Client: What surface of the target does this binder cover?

Consultant: A patch of loops and short helical stretches, mixing hydrophobic and charged side chains, on Tum1, a probable 3-mercaptopyruvate sulfurtransferase from Schizosaccharomyces pombe. All structures and binding changes here are computed, and none is confirmed by measurement.

Client: The target sequence is: MFSVGKKISFILPIKGVLQKLKDNAQKTVLLDATWYLPTDTKNGKKEYLESRLPGAQYFDIDEAKDHKNPLPHMLPPADEFASYVGKLGIDRNTNVIIYDRKGFFSSPRVFWTFKVFGHEHVFLFPNAFNAWKTEGLELETGEPRTPKPVVYEGAKLNKDLVASFDDIVKVIESPDAAGVHIVDARAHERFLGNVPESRPGLASGHIPTSINIPFTETTAAGITAPKPEEDLEKVFSSHGLTDKSVPIITSCGSGVTASVLFAALKECGFKDVRVYDESWSGYGKRANEDSSLLATGP

The starting 80-residue minibinder is: DKYVRIRISGVDPELLRKFAEEVQRIAEKYGVKVEIYVDGDTIEITLRGLSEDTAEWLIFELRFLAYELGIKVEVEFRKE

Here is the predicted structure of the unmutated complex.
Amino acid sequence: MFSVGKKISFILPIKGVLQKLKDNAQKTVLLDATWYLPTDTKNGKKEYLESRLPGAQYFDIDEAKDHKNPLPHMLPPADEFASYVGKLGIDRNTNVIIYDRKGFFSSPRVFWTFKVFGHEHVFLFPNAFNAWKTEGLELETGEPRTPKPVVYEGAKLNKDLVASFDDIVKVIESPDAAGVHIVDARAHERFLGNVPESRPGLASGHIPTSINIPFTETTAAGITAPKPEEDLEKVFSSHGLTDKSVPIITSCGSGVTASVLFAALKECGFKDVRVYDESWSGYGKRANEDSSLLATGP
Amino acid sequence: DKYVRIRISGVDPELLRKFAEEVQRIAEKYGVKVEIYVDGDTIEITLRGLSEDTAEWLIFELRFLAYELGIKVEVEFRKE
């Protein structure tokens, strides 16, 4: 007996994107979430100003953050999130479709941010520029369109999607009783503790009990798209992640690539996935001062 | 022919070796040939046999790898 109901993916192919853009019953906003490492010569805002998907607005990860927190990329306060996205023409009922120029690198962080503040109509569009060109559609150039600002009401942090340092400590103090998997998206050598951290004052290693799934294991070559769901299932099961009801906390350096794992896990039907927003930037400082918080090696 | 060249100097030899090993692994993923030359305190890694699209994706991964390992690199892409 087959069920008529189908899983609705938040990861949209171009035809799904075009369908939502044509729907006059509900407003859709495209967001360019392109972000590059500080050491990269490219700049996402500059690229957006040169060309973009038609009508896209720019979401700046380095602007939409907690400016009072010294840690990088921390979630903004809910009222500041609401003000920020309202200026982009996004209200609670707006369909938000997020892409980044690399395909599937920084856009999952923005997707997670919307989910954290209770925005349900949010989607990812991987490999957007290649898909757009293959469909025979033109990019927008020249002056970006100016959105009509709106009021965003009801932004409230959903604690079910965010892990705190205290949540991490509870897991490592009682790993069997906690029943939570901590998954580290960083490169293997950082996880092992074999290389110094680039930021001063951070220990080299990982959170005790955590497992390492470098985020590129979940992406196609060039970080253009997530792997197909079947291949994602194989990646996760090879790391012992088979029970989709078991809680998972993803971590990385600063919360960007942990959100890639968040999106990949949710696509595979994992029910309880949180991002540890501080990630190593916050944890590694504490672990540098308290060796009971630090593990190294496999 | 097209190539990506990486230059590194003033880096701990063990960290440099680990970087070069990871570059070789990434190059295999793309089917790209790797050449390594040492000139004094500078190491030069050249990746050949790639299209322009492959080069752009490779450079992004290489910059991400360098960032992850805390090393500074000069990366260039050339068309010959």

Are the binder mutations phenylalanine 60 to methionine and phenylalanine 64 to tryptophan expected to enhance or reduce affinity?

Consultant: Expected to reduce it. From the binder's second helix, Phe60 rests against target Tyr36, Lys102, Phe105 and Ile223, and Phe64 against target Leu37, Phe105, Phe215 and Thr257. The variant has no reliable bound arrangement, perhaps because both hydrophobic contacts change shape. The starting design remains the incumbent, the best so far.

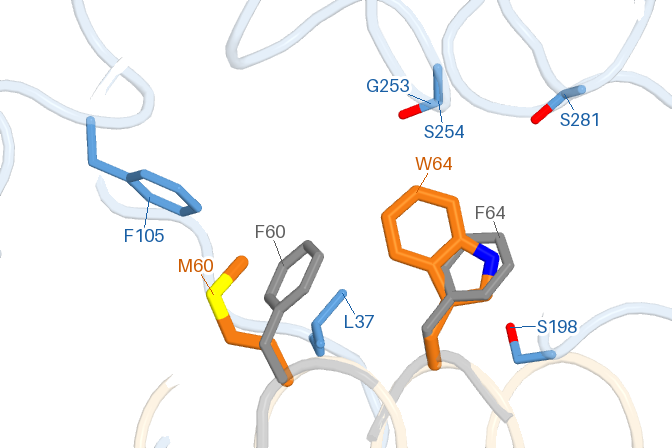
Phenylalanine 60 to methionine and phenylalanine 64 to tryptophan, with old side chains (gray) overlaid on new (orange) near target Leu37 and Phe105 (blue). These views use one predicted model apiece and draw its polar contacts as dashes; the text follows the consensus of the predictions, so the two can differ.

Client: Would lysine 18 to leucine with phenylalanine 60 to leucine bind weaker or stronger?

Consultant: Weaker, by prediction, with no dependable placement. Leucine cannot keep the salt bridge from first-helix Lys18 to target Glu189, and position 60 loses its ring. Either could be responsible.

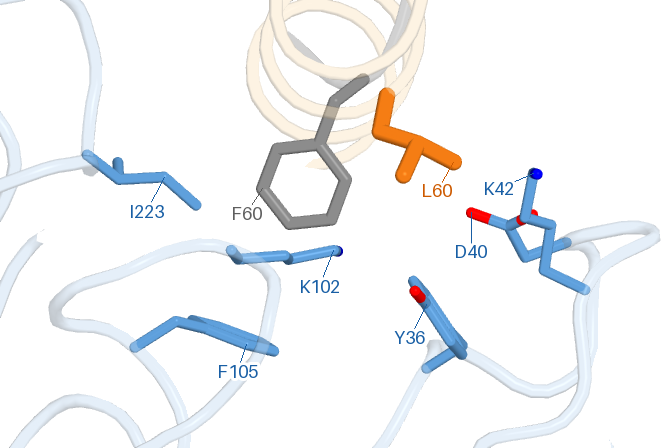
Phenylalanine 60 to leucine, near target Tyr36, Lys102, Phe105 and Ile223.

Client: How do glutamate 22 to arginine, glutamine 24 to isoleucine and phenylalanine 64 to tryptophan change binding?

Consultant: They are predicted to erode it. In the first helix, Glu22 lies near the like-charged target Glu189, so arginine looks sensible, while Gln24 makes no lasting contact. Yet the variant finds no convincing fit, possibly because tryptophan is too bulky in this setting.

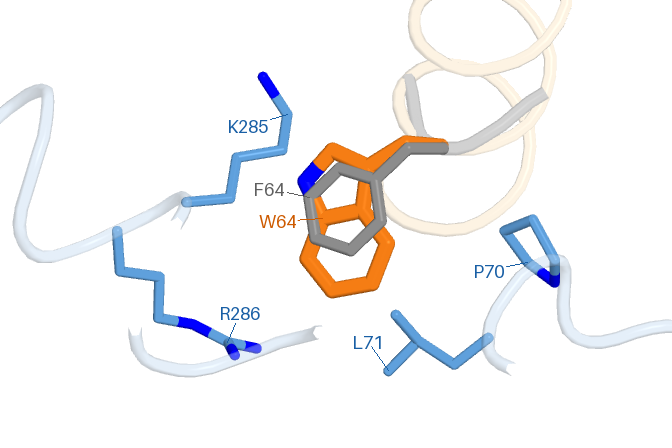
Phenylalanine 64 to tryptophan, with the old binder overlaid on the new pose, near target Pro70, Leu71, Lys285 and Arg286.

Client: Is the binder improved by lysine 18 to arginine, glutamate 22 to methionine and phenylalanine 60 to leucine?

Consultant: It appears not; predicted binding worsens and the placement is uncertain. Arginine preserves the positive charge and methionine removes a possible repulsion, so suspicion falls on losing the Phe60 ring.

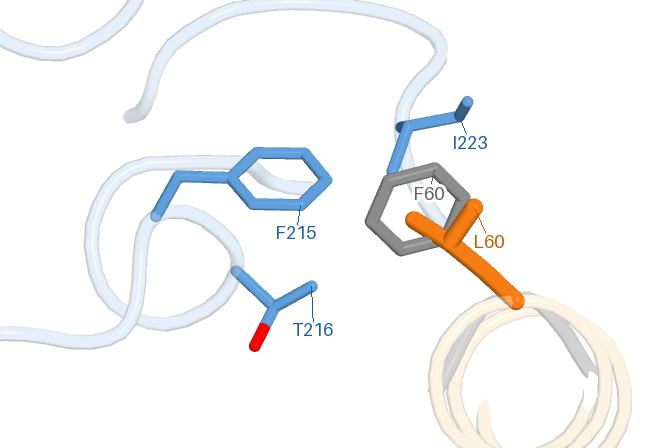
Phenylalanine 60 to leucine, with the old binder overlaid on the new pose, near target Phe215, Thr216 and Ile223.

Client: Is phenylalanine 64 to tyrosine expected to enhance or reduce affinity?

Consultant: Expected to enhance it greatly, making this the incumbent. Tyr64 meets the same target residues, Leu37, Phe105, Phe215 and Thr257, while binder Leu69 loses touch with target Val195. The hydroxyl may suit a partly polar site, but the contacts don't explain the gain.

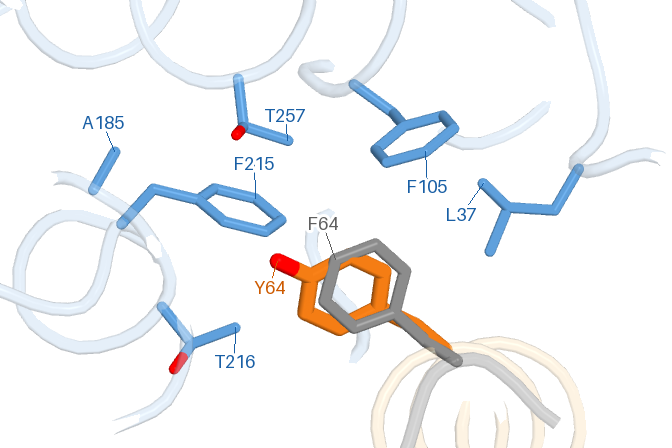
Phenylalanine 64 to tyrosine, among target Leu37, Phe105, Phe215 and Thr257.

Client: Would glutamate 22 to tyrosine, phenylalanine 60 to leucine and tyrosine 64 to phenylalanine make binding weaker or stronger?

Consultant: Far weaker is the prediction, with no trustworthy pose. Glu22 has no persistent target partner in the incumbent. Undoing the tyrosine gain while removing the ring at 60 is the likelier cause.

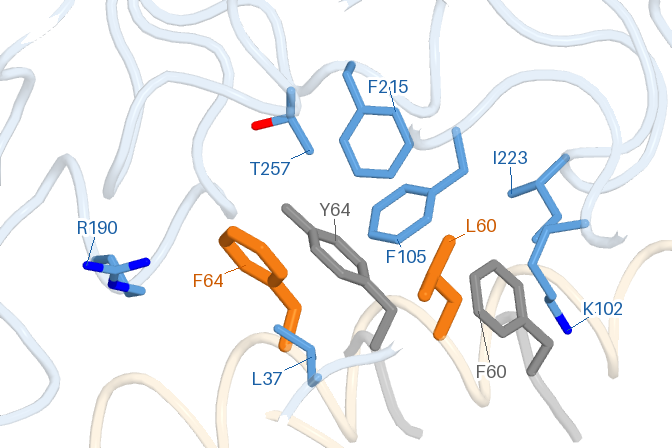
Tyrosine 64 to phenylalanine and phenylalanine 60 to leucine, near target Leu37, Phe105 and Phe215.

Client: What happens with tyrosine 30 to phenylalanine, tryptophan 57 to threonine, glutamate 61 to leucine and tyrosine 67 to leucine?

Consultant: Modelled binding stays about level, so the incumbent holds. First-helix position 30 and second-helix position 61 lose hydrogen bonds to the backbone of target Gly222 but still nestle against that loop. Trp57 leans on target Thr224, whereas threonine only grazes that region. Leu67 keeps target Leu37 but gives up Pro38 and Thr39. New contacts, including binder Arg63 with target Asp40, may compensate.

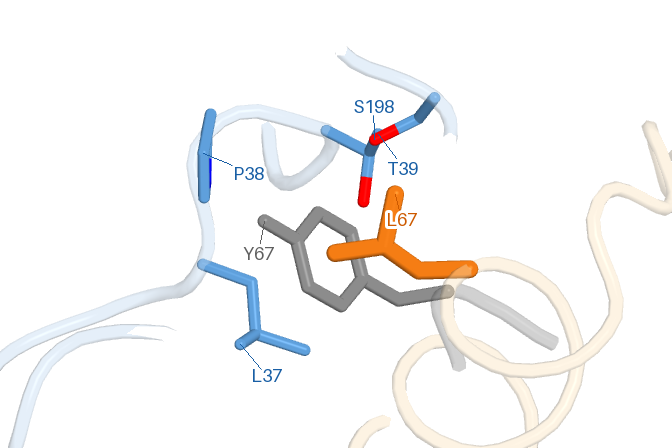
Tyrosine 67 to leucine, beside target Leu37, Pro38 and Thr39.

Client: Is the incumbent improved by just phenylalanine 60 to leucine and tyrosine 64 to phenylalanine?

Consultant: It appears not; computed binding worsens sharply, and no clear pose emerges. Both incumbent rings touch target Phe105, and altering them is costly even with binder Glu22 left alone.

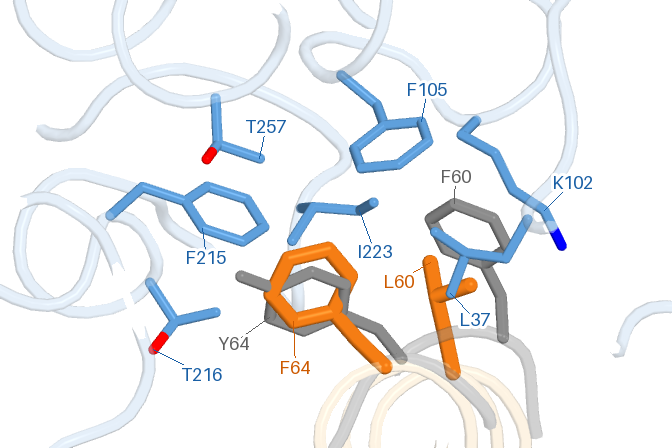
Tyrosine 64 to phenylalanine and phenylalanine 60 to leucine, near target Phe105, Phe215 and Ile223.

Client: Should phenylalanine 60 to tryptophan with tyrosine 64 to phenylalanine enhance or reduce affinity?

Consultant: A large reduction is expected, again without a settled pose. A bigger ring might crowd target Lys102 and Phe105, though losing the hydroxyl at binder position 64 could suffice.

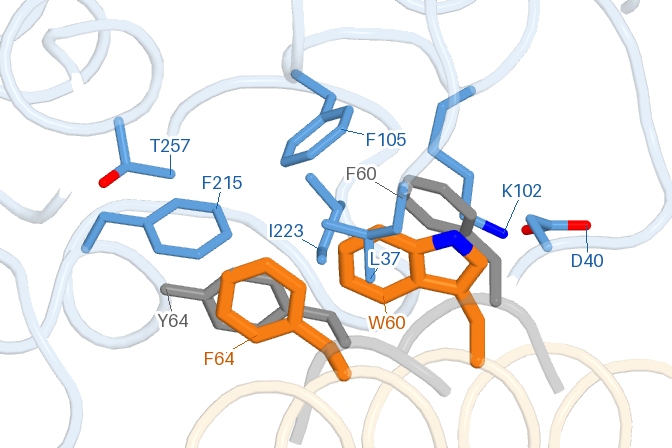
Phenylalanine 60 to tryptophan and tyrosine 64 to phenylalanine, near target Leu37, Lys102 and Phe105.

Client: Would the tyrosine 64 to tryptophan variant bind weaker than the incumbent, or stronger?

Consultant: Much weaker, by prediction. Tyrosine's fit among target Leu37, Phe105, Phe215 and Thr257 gives way to an uncertain placement. With these neighbours on the binder, the larger indole ring seems hard to accommodate.

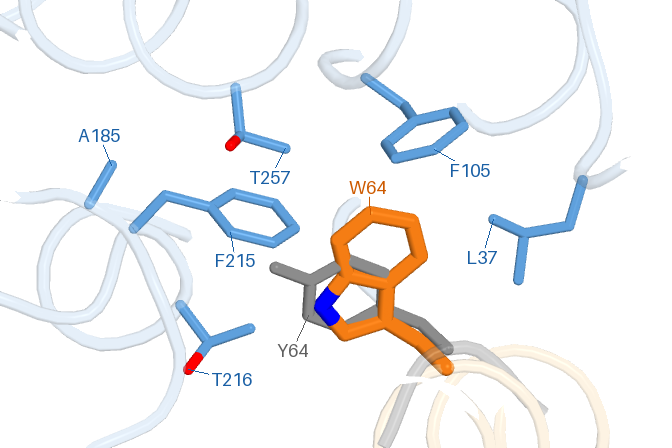
Tyrosine 64 to tryptophan, near target Leu37, Phe105, Phe215 and Thr257.

Client: How does binding change with glutamine 24 to isoleucine, threonine 54 to leucine, glutamate 61 to tyrosine and tyrosine 64 to tryptophan?

Consultant: It gets a predicted boost, and all four mutations enter the incumbent. Trp64 keeps target Leu37 and Phe215 but exchanges Phe105 and Thr257 for Arg186, Ala187 and Thr216. One helical turn away, position 61 leaves target Gly222 and Ile223 to lay its new ring against Thr216. Binder Tyr30 also loses its hydrogen bond to target Gyle222, while Ile24 and Leu54 make no regular target contact.

Tyr61 may help seat the indole differently, but no partner mutation is isolated. A side chain that is unfavorable alone can still belong in a favorable combination.

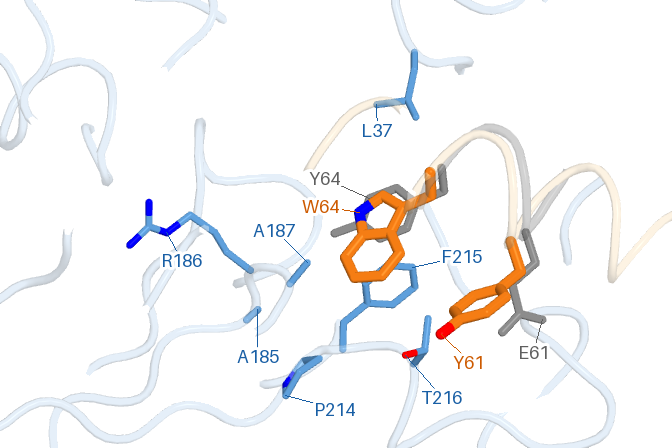
Tyrosine 64 to tryptophan and glutamate 61 to tyrosine, near target Leu37, Arg186, Phe215 and Thr216.

Client: Is this binder improved by glutamate 22 to leucine and leucine 54 to threonine?

Consultant: It appears not; modelled binding worsens. Neither position consistently touches the target before or after, so contacts offer no explanation. Leucine favors helices more than threonine does, and Leu54 may steady the second helix.

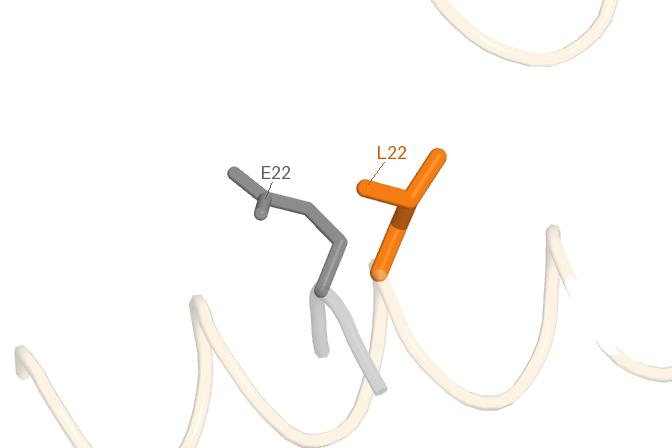
Glutamate 22 to leucine, with no target residue near enough to draw.

Client: Are lysine 18 to arginine, lysine 29 to arginine and leucine 54 to threonine expected to enhance or reduce affinity?

Consultant: Expected to reduce it slightly, leaving the incumbent in place. Arg18 preserves the salt bridge to target Glu189, and positions 29 and 54 remain without a stable target partner. Losing Leu54 is again a suspect, though unproven.

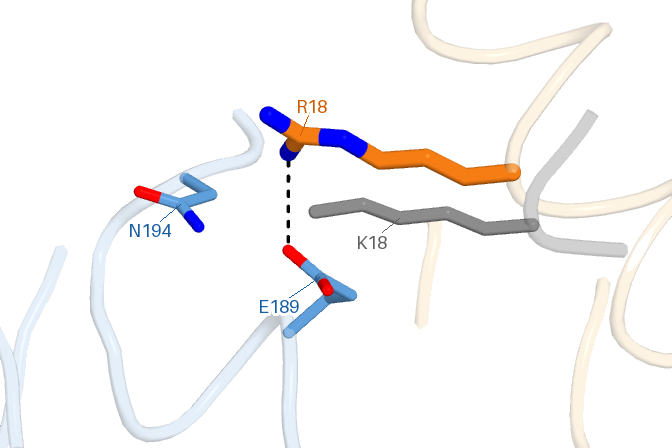
Lysine 18 to arginine, near target Glu189 and Asn194.

Client: Would aspartate 41 to glycine, leucine 69 to methionine and valine 75 to isoleucine make binding weaker or stronger?

Consultant: Stronger, by prediction, so all three are kept. Second-helix Met69 lies against target Glu189, as leucine does, and binder Leu15 now reaches that glutamate too. Gly41, in a loop, and Ile75, in a strand, make no sustained target contact and might help the fold. The credit cannot be divided.

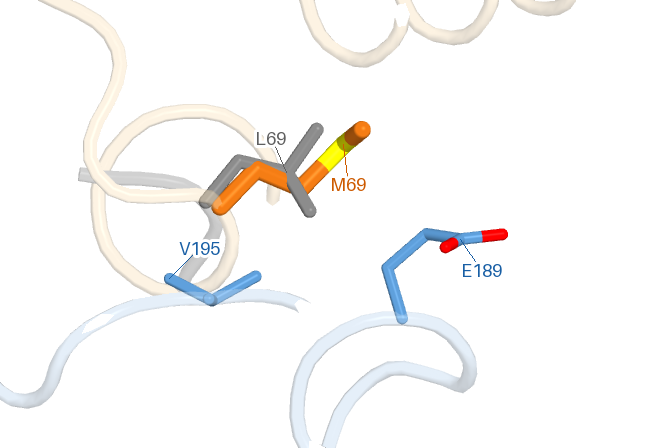
Leucine 69 to methionine, near target Glu189 and Val195.

Client: Which design is best overall?

Consultant: That variant, predicted to bind far better than the start: DKYVRIRISGVDPELLRKFAEEVIRIAEKYGVKVEIYVDGGTIEITLRGLSEDLAEWLIFYLRWLAYEMGIKVEIEFRKE

It carries Ile24, Gly41, Leu54, Tyr61, Trp64, Met69 and Ile75.

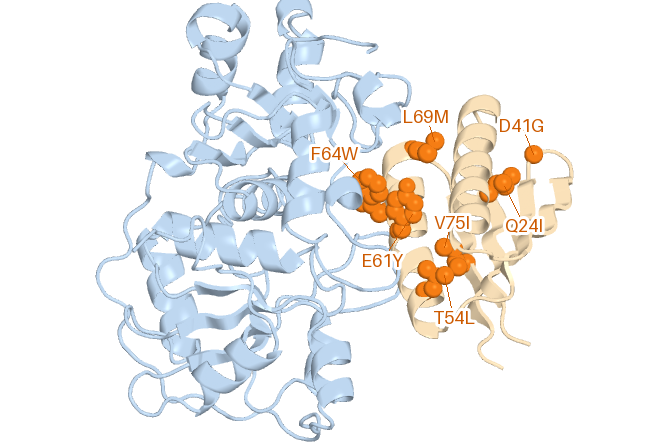
The final complex, with the target pale blue, the binder pale orange and side chains that differ from the start as orange spheres.

Client: What does this target want from a binder?

Consultant: The predictions favor an aromatic face on the second helix: Phe60 against target Lys102, Phe105 and Phe215, and a large ring at 64 against target Leu37 and Phe215. Tyrosine suits position 64 as a single change; tryptophan is favored only alongside Tyr61, Ile24 and Leu54.

Around that core, binder Lys18 pairs with target Glu189, and binder Glu68, never varied, pairs with target Arg190 and hydrogen-bonds to the Ala187 backbone. Binder Tyr30, Trp57 and Tyr67 cover flanking loops and seem more tolerant of change.

The predictions argue against introducing Trp64 alone or returning to Phe64. They also discourage replacing Phe60 or restoring Thr54, although those mutations only come in combination with others.